# Substitutions in a minibinder against a Streptococcus DNA glycosylase

The target is the formamidopyrimidine/5-formyluracil/5-hydroxymethyluracil DNA glycosylase from Streptococcus.

Target sequence: MPELPEVETVRRGLEKLIIGKKISSIEIRYPKTIKTDLDEFRKEVPGQVVESMGRRGKYLLFYLTDKVLISHLRMEGKYFYYPDQVPERKHAHVFFQFEDGGTLVYEDVRKFGTMELLAPDLLEATFFLKN

Starting binder sequence: SLREFYEKLNKEYEKEIKKMRKELYRMQDQLDAIDEETKKGRKEYKKLYKEYEKLDDKYYLYKDIAFLLAELAMIS

Co-folded model of the target and the binder:
Amino acid sequence: MPELPEVETVRRGLEKLIIGKKISSIEIRYPKTIKTDLDEFRKEVPGQVVESMGRRGKYLLFYLTDKVLISHLRMEGKYFYYPDQVPERKHAHVFFQFEDGGTLVYEDVRKFGTMELLAPDLLEATFFLKN
Amino acid sequence: SLREFYEKLNKEYEKEIKKMRKELYRMQDQLDAIDEETKKGRKEYKKLYKEYEKLDDKYYLYKDIAFLLAELAMIS
């Protein structure tokens, strides 16, 4: 049985864990991960519901209520979901707290992964046409 | 056979994927070593990061192709 591409495996896992959840708050410990204006990211992400998970090539896509979060893991980025308590993790860089008490945590030992927030209508015209 | 063809191509792609993974790690080490506090360092980082992005694109494309070839071999 062939092994799924790494990003597709992550997409399928997240789809099972976080679809329908509303983000209540975020915590950013390594701001360089965020390629969008940091103040905009902090302002716009809380209140969004995770509507679906997608993928375009190497990019993991979180389709939110009215934004798309574009995540590139590189070789070291990982997502972990904690339904209650979040353990202390050395390389945890971005935290998405959900209204139901769960937390999605982005970890990246090498810090090369990226996150970018775009309006959905700009996704094709701006981001993927250039790549 | 068609199955053998897909398996041979998959093996060739997997070989290149291994090479690219090693090179990507090497480039990460190079990027980590550049002093971005100087103008010269920031310029050097930007240039190397652009090359790193190109290889990163190719690496993930090859992984998708290798997966497809493996699936085609399975149903052939």

All structures and outcomes here come from computation, and none from experiment.

Design 1. D32H and Y60W versus the parent (the best design so far, here the starting binder): a tie in predicted binding. His32 stays against the target's Phe112 but trades Asp32's salt bridge with target Arg110 for a hydrogen bond to its backbone. Trp60 keeps Tyr60's contacts with target Lys58 and His72 and adds packing on Val7 and Arg74, while losing the hydrogen bond to the Arg74 backbone. The gains and losses may cancel, and neither substitution is kept.

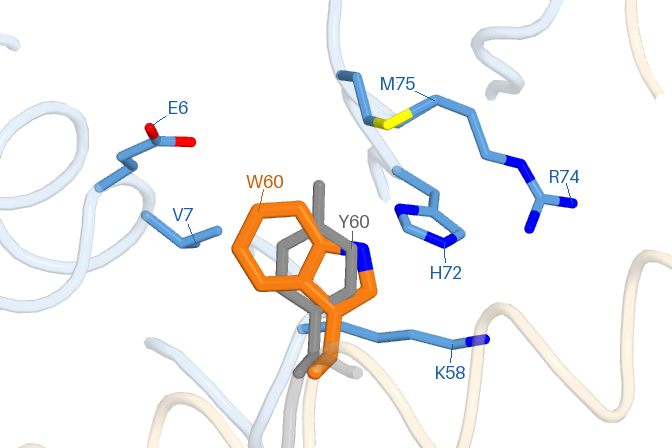
Y60W near target Val7, Lys58, His72 and Arg74, with the old side chain in gray, the new one in orange and the target's residues in blue. In every panel, a dashed line is a polar contact in that particular model; the text goes by what most predictions agree on, which may be fewer bonds.

Design 2. Introduce Y60W with F67Y and what you get is a decline in predicted binding. In the parent, Phe67 lies across the target's N-terminal stretch from Pro2 to Pro5, and tyrosine adds a hydroxyl to that ring. The variant cannot be placed reliably on the target, so there are no new contacts to explain the decline. The parent stands.

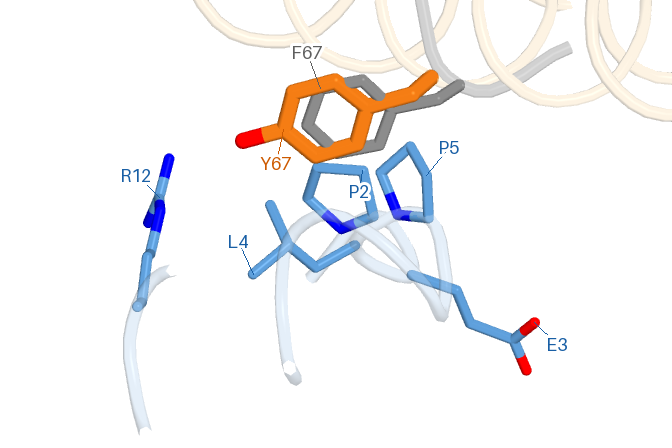
F67Y beside the target's Pro2, Glu3, Leu4 and Pro5.

Design 3. If we introduce F5Y and Y60W, what we see is looser predicted binding. The binder's Phe5, in its first helix, has no consistent contact with the target, and the variant's binding geometry is uncertain. An indirect effect on the binder's own packing is possible, but the interface offers no explanation. The pair is dropped.

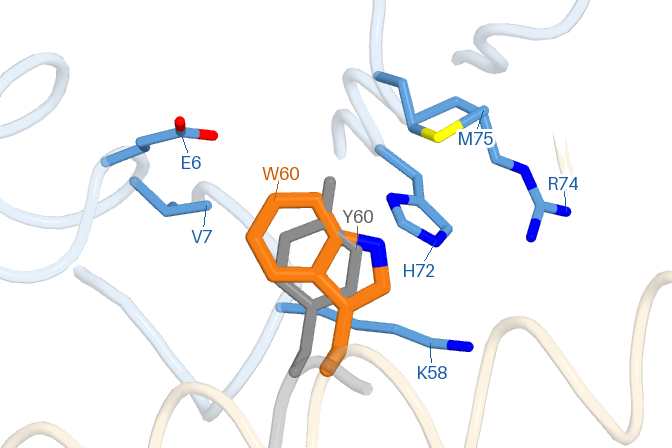
Y60W among the target's Glu6, Val7, Lys58, His72, Arg74 and Met75.

Design 4. E53A and F67N versus the parent: a large predicted advantage to the parent, which is retained. Alanine removes the charge with which the binder's Glu53 pairs with target Lys58 and Arg74. Asparagine puts a small polar group where Phe67 covers the target's Pro2 to Pro5. No dependable complex emerges, and either loss could be responsible.

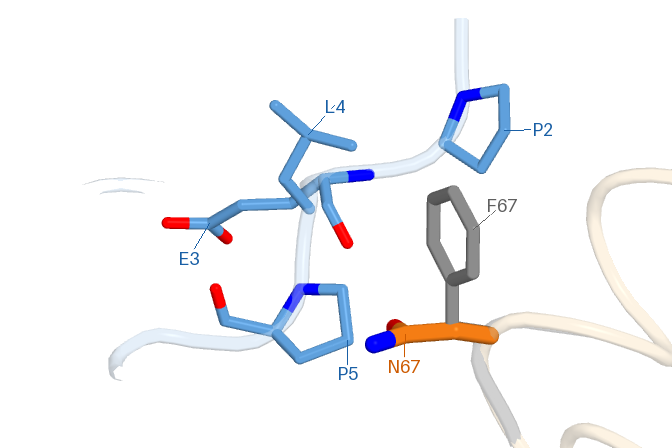
F67N near target Pro2 to Pro5, with the variant superimposed on the parent's pose.

Design 5. Introduce Y49T and F67I and the result is a steep decline in predicted binding. Threonine is probably too short to reproduce the hydrogen bond from the binder's Tyr49 to target Arg74. Isoleucine keeps position 67 hydrophobic but lacks the flat ring that suits proline surfaces such as the target's Pro2 and Pro5. Both explanations are inferences, since the variant's placement is unresolved. Neither substitution carries forward.

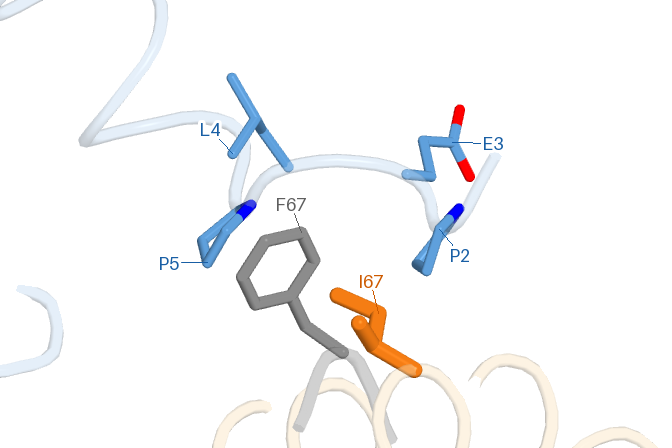
F67I alongside target Pro2, Glu3, Leu4 and Pro5.

Design 6. If we introduce R21K and Q28E, we see tighter predicted binding. Lys21 rests on the target's Met75, which Arg21 only grazes. Glu28 turns Gln28's hydrogen bond with target Arg110 into a salt bridge and packs against both Arg110 and Phe112. Nearby, the binder's Tyr25 gains packing and a backbone hydrogen bond with Arg110, and its Tyr52 reaches Phe112, although its Asp32 loses a salt bridge to Arg110. Adding a complementary charge with little change in shape plausibly helps, but Lys21 may share the credit. This design becomes the parent.

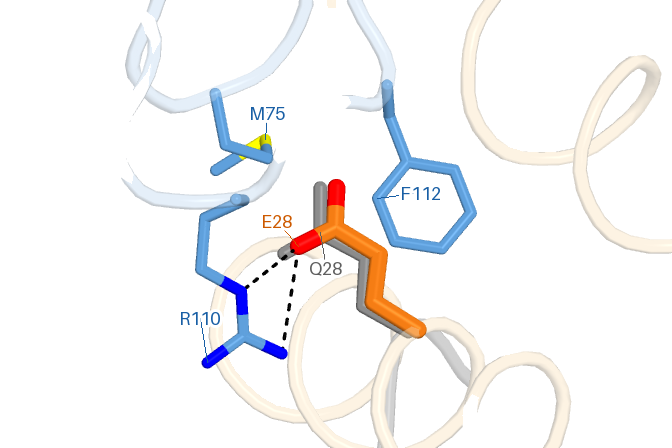
Q28E with the target's Met75, Arg110 and Phe112.

Design 7. E28K and D29N versus the parent: predicted binding favors the parent by a wide margin. The binder's Glu28 and Asp29 each form a salt bridge with target Arg110. Reversing one charge and neutralizing the other probably replaces attraction with repulsion, though the variant yields no trustworthy pose to confirm it. Both acids stay.

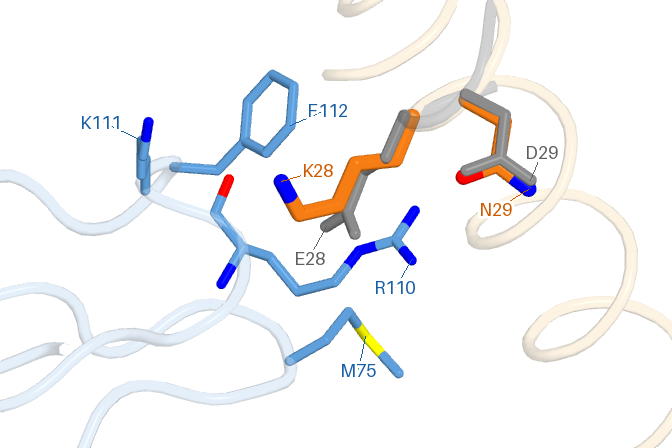
E28K and D29N near target Arg110, Lys111 and Phe112, with the variant overlaid on the parent's pose.

Design 8. Introduce Y60W and E71V and what you get is an improvement in predicted binding. Trp60 gives up tyrosine's hydrogen bond to the target's Arg74 backbone, but its broader ring covers target Glu6 and Val7 as well as Lys58 and His72. Val71 sets a nonpolar side chain on target Pro2, which Glu71 hardly reaches, and the binder's Asp64 gains a salt bridge with target Arg55. Y60W brings no gain in designs 1 to 3, so the benefit may depend on Val71 or on the changed parent. Both substitutions carry forward.

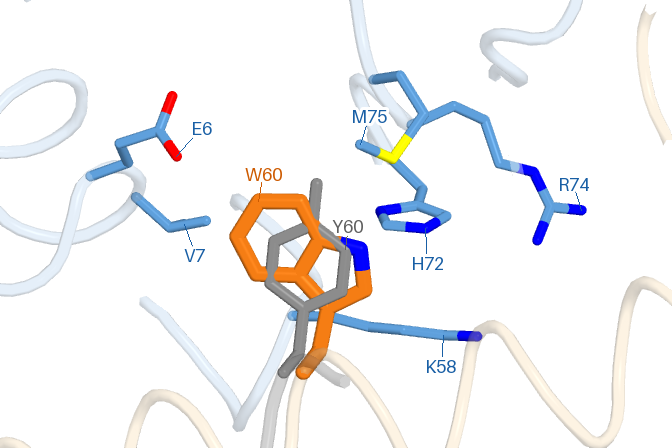
Y60W beside target Glu6, Val7, Lys58, His72 and Arg74.

Design 9. With K21R and D29G, what we see is much looser predicted binding. Arginine restores the starting residue near target Met75, while glycine removes Asp29's salt bridge to target Arg110 and tends to destabilize helices. The starting binder tolerates Arg21, which makes D29G the likelier cause, but the variant has no well-defined interface to inspect. The parent is unchanged.

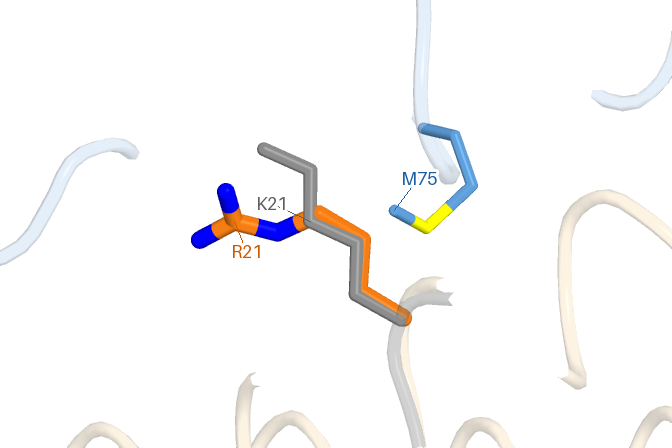
K21R next to target Met75, with the variant placed on the parent's pose.

Design 10. E28Q and D56W versus the parent: the predicted advantage lies heavily with the parent. Gln28 gives up the charge facing target Arg110. The binder's Asp56 forms salt bridges with target Lys58 and Arg74 and a hydrogen bond with His72, a network that a bulky, neutral tryptophan is unlikely to sustain. That may be the greater loss, although the variant cannot be positioned with confidence. Neither is kept.

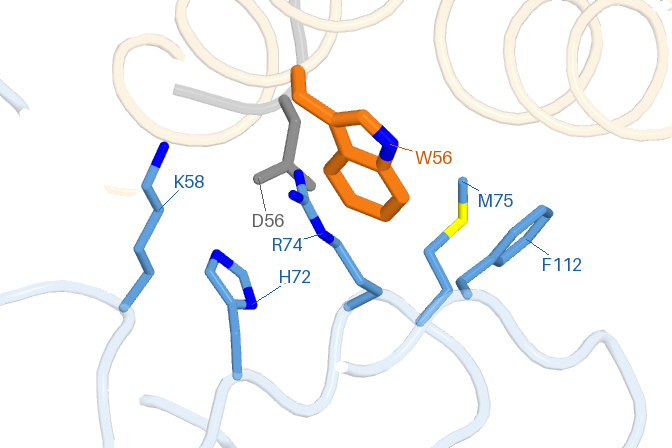
D56W among target Lys58, His72, Arg74, Met75 and Phe112.

Design 11. Introduce L24I and Y52K and you get a sharp decline in predicted binding. Ile24 contacts target Met75 as Leu24 does. Lys52 still touches target Phe112, but puts a positive charge close to target Arg74, where Tyr52 offers an aromatic face. The binder's Tyr49 also loses its hydrogen bond to Arg74, and its Asp56 loses the salt bridge to target Lys58 and the hydrogen bond to His72. Repulsion that unsettles the neighboring network is a reasonable reading. The pair is discarded.

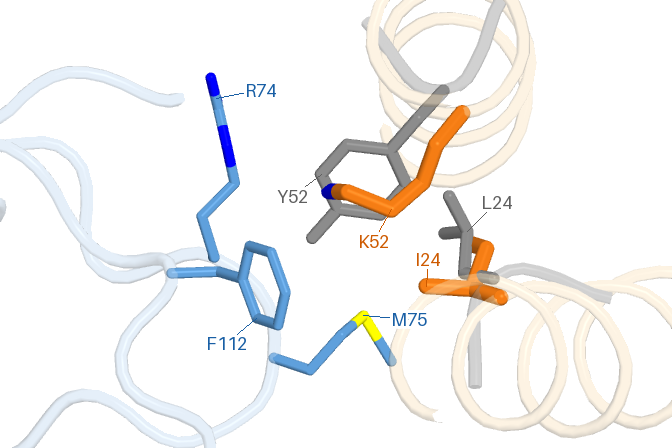
Y52K and L24I with the target's Arg74, Met75 and Phe112.

Design 12. If we introduce L24R and Y45F, predicted binding becomes far looser. Arginine brings a charge to the nonpolar contact between the binder's Leu24 and target Met75. Y45F removes a hydroxyl from a residue that only brushes target Lys32 and Phe112. L24R looks the more disruptive, but the two are not separated and the bound arrangement is unclear. The parent remains.

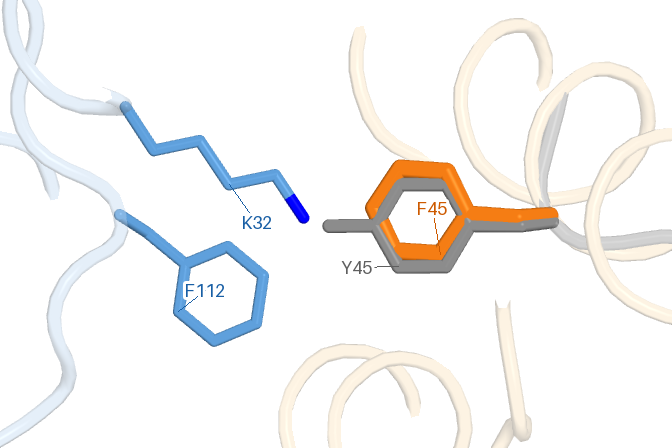
Y45F near target Lys32 and Phe112, with the variant aligned to the parent's pose.

Design 13. K21W and D32Y versus the parent: a strong predicted advantage to the parent. The binder's Lys21 lies against target Met75, and its Asp32 against target Phe112. Aromatic rings might seem suited to those nonpolar partners, yet no convincing complex results. Crowding, or less negative charge near target Arg110, could be the reason. Neither substitution is adopted.

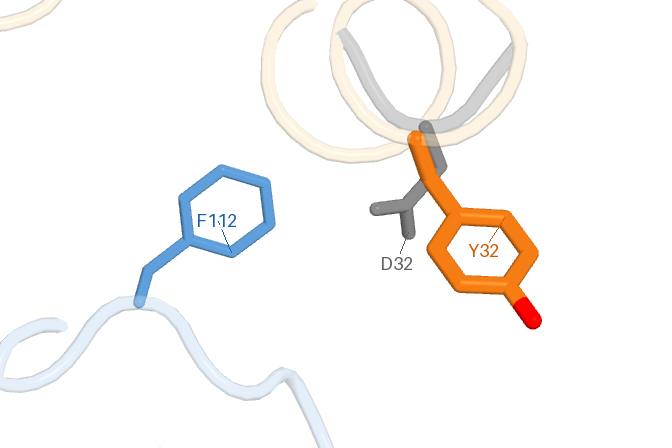
D32Y beside target Phe112, with the variant superimposed on the parent's pose.

Design 14. Introduce F67Y alone and what you get is no appreciable shift in predicted binding. Tyr67 covers the same target residues as Phe67, Pro2 through Pro5, and its hydroxyl gains no hydrogen bond to the target. The ring appears to be what matters. This parent also carries Trp60, so the decline in design 2 seems to depend on the surrounding sequence. Phe67 is retained.

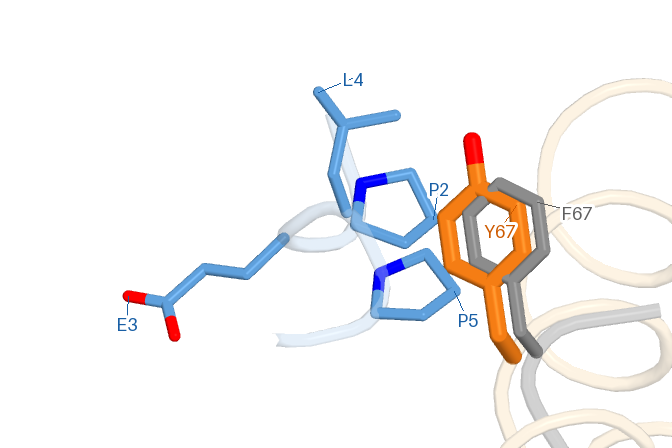
F67Y against the target's Pro2, Glu3, Leu4 and Pro5.

Design 15. If we introduce W60F, what we see is tighter predicted binding. Phe60 lets go of target Glu6 and Val7, keeps Lys58 and His72, and picks up Arg74. As the only substitution, it accounts for the gain. A compact ring may fit better than tryptophan between the histidine and the long lysine and arginine side chains. This design becomes the parent.

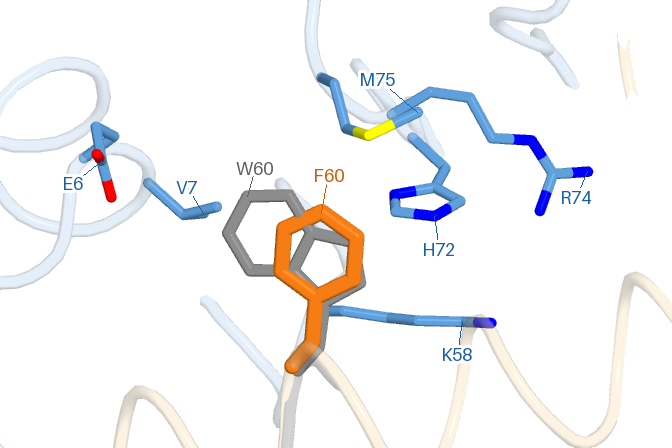
W60F among target Glu6, Val7, Lys58, His72 and Arg74.

Design 16. Y49R and D57N versus the parent: the parent is far ahead in predicted binding and stays. The binder adopts a different pose. Whereas Tyr49 hydrogen-bonds to target Arg74, Arg49 bonds to the backbone of target Arg110 and Lys111 and lies against Lys111 and Phe112. Asn57 loses Asp57's salt bridge to target Lys58 and finds no lasting replacement. Both substitutions make the binder less negative opposite a basic patch, which may drive the move.

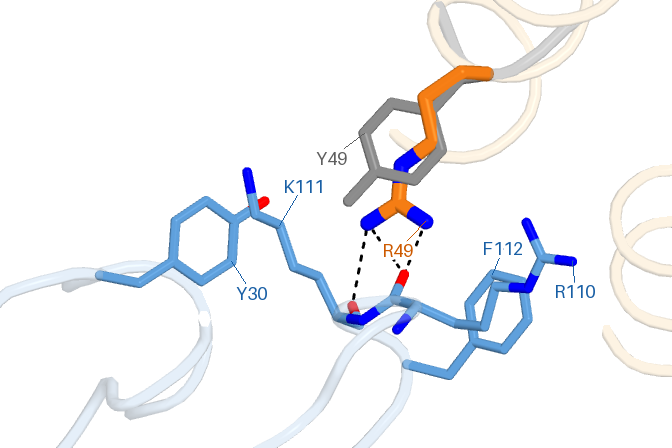
Y49R near target Tyr30, Arg110, Lys111 and Phe112, with the parent overlaid on the variant's pose.

Design 17. Introduce D64T and the result is a decline in predicted binding. Asp64's salt bridge to target Arg55 disappears, and Thr64 makes only glancing contact with target Leu4. The binder's Phe60 also leaves target His72 and Arg74 and picks up Gly57. The aspartate may therefore help seat that ring as well as supplying a charge pair, and it stays.

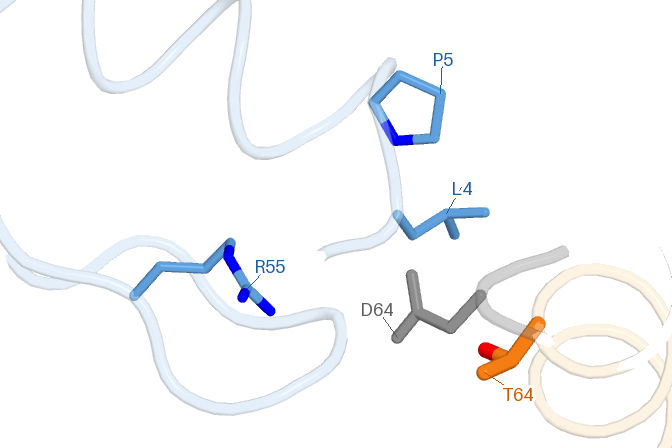
D64T with the target's Leu4, Pro5 and Arg55.

Design 18. If we introduce E28A, we see much looser predicted binding. Alanine lacks both the charge that pairs Glu28 with target Arg110 and the length that lets it lie along Arg110 and Phe112. The variant has no reliable placement, but this single substitution shows how much the prediction depends on position 28. Glu28 is kept.

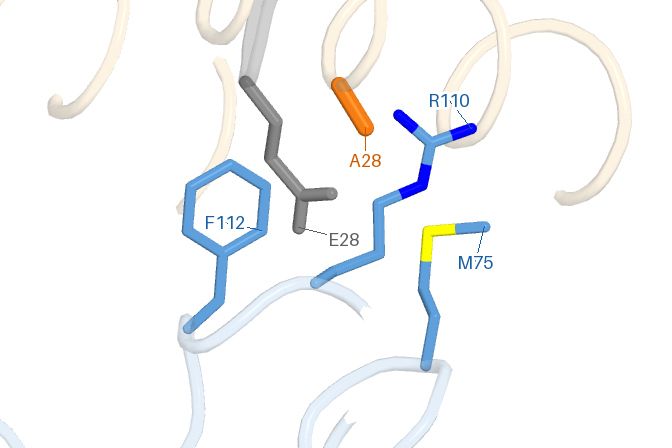
E28A near target Met75, Arg110 and Phe112.

Design 19. E53D and F67A versus the parent: a large predicted advantage to the parent. Asp53 preserves the salt bridges to target Lys58 and Arg74, whereas Ala67 holds only Pro5 of the target's Pro2 to Pro5 stretch. The binder's Val71 gains contact with target Pro2, and its Tyr52 loses target Phe112. The missing ring is the likelier cause, though the shorter acid may contribute. The pair is not kept.

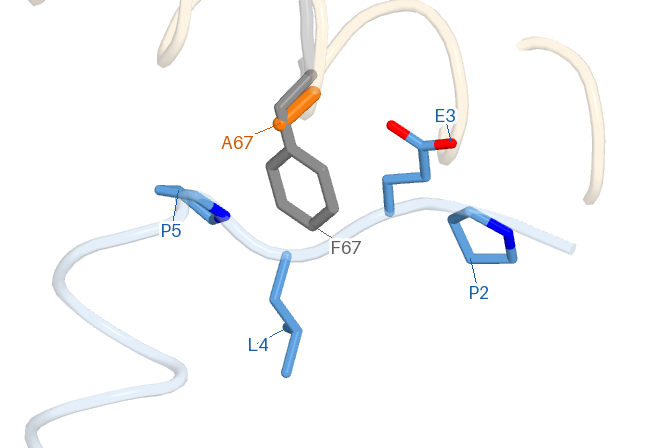
F67A beside target Pro2, Glu3, Leu4 and Pro5.

The best design overall is design 15, which carries R21K, Q28E, Y60F and E71V relative to the starting binder and is predicted to bind far better than it.

Final sequence: SLREFYEKLNKEYEKEIKKMKKELYRMEDQLDAIDEETKKGRKEYKKLYKEYEKLDDKYFLYKDIAFLLAVLAMIS

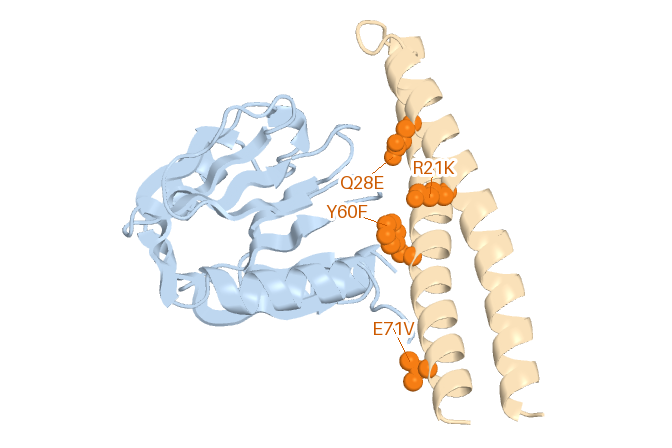
The whole final complex, with the target in pale blue, the binder in pale orange and the side chains that differ from the start as orange spheres.

The predictions favor a binder that meets this target's basic residues with acids and surrounds those pairs with nonpolar and aromatic packing. On the binder's first helix, that means Glu28 and Asp29 facing target Arg110, with the firmest evidence for Glu28. The binder's Lys21, Leu24 and Tyr25 cover target Met75, while its Leu31 and Asp32 lie against target Phe112.

On the second helix, the predictions favor acids at positions 53, 56 and 57 for the target's Lys58 and Arg74 patch, flanked by the binder's Tyr49 and Tyr52, and Asp64 for target Arg55. Phenylalanine is preferred to tryptophan at binder position 60, though it is never compared directly with tyrosine. Position 67 appears to need an aromatic ring over the target's N-terminus, and phenylalanine and tyrosine fare alike when compared alone. Val71 has no steady target contact in the final complex, so its role is uncertain.

The predictions disfavor cutting the binder's Glu28 back to alanine or replacing its Asp64 with threonine. Paired substitutions also suggest avoiding positive charge at binder positions 24, 28, 49 and 52, loss of the acids at 29, 53 and 57, large aromatics at 21, 32 and 56, and any side chain without a ring at 67.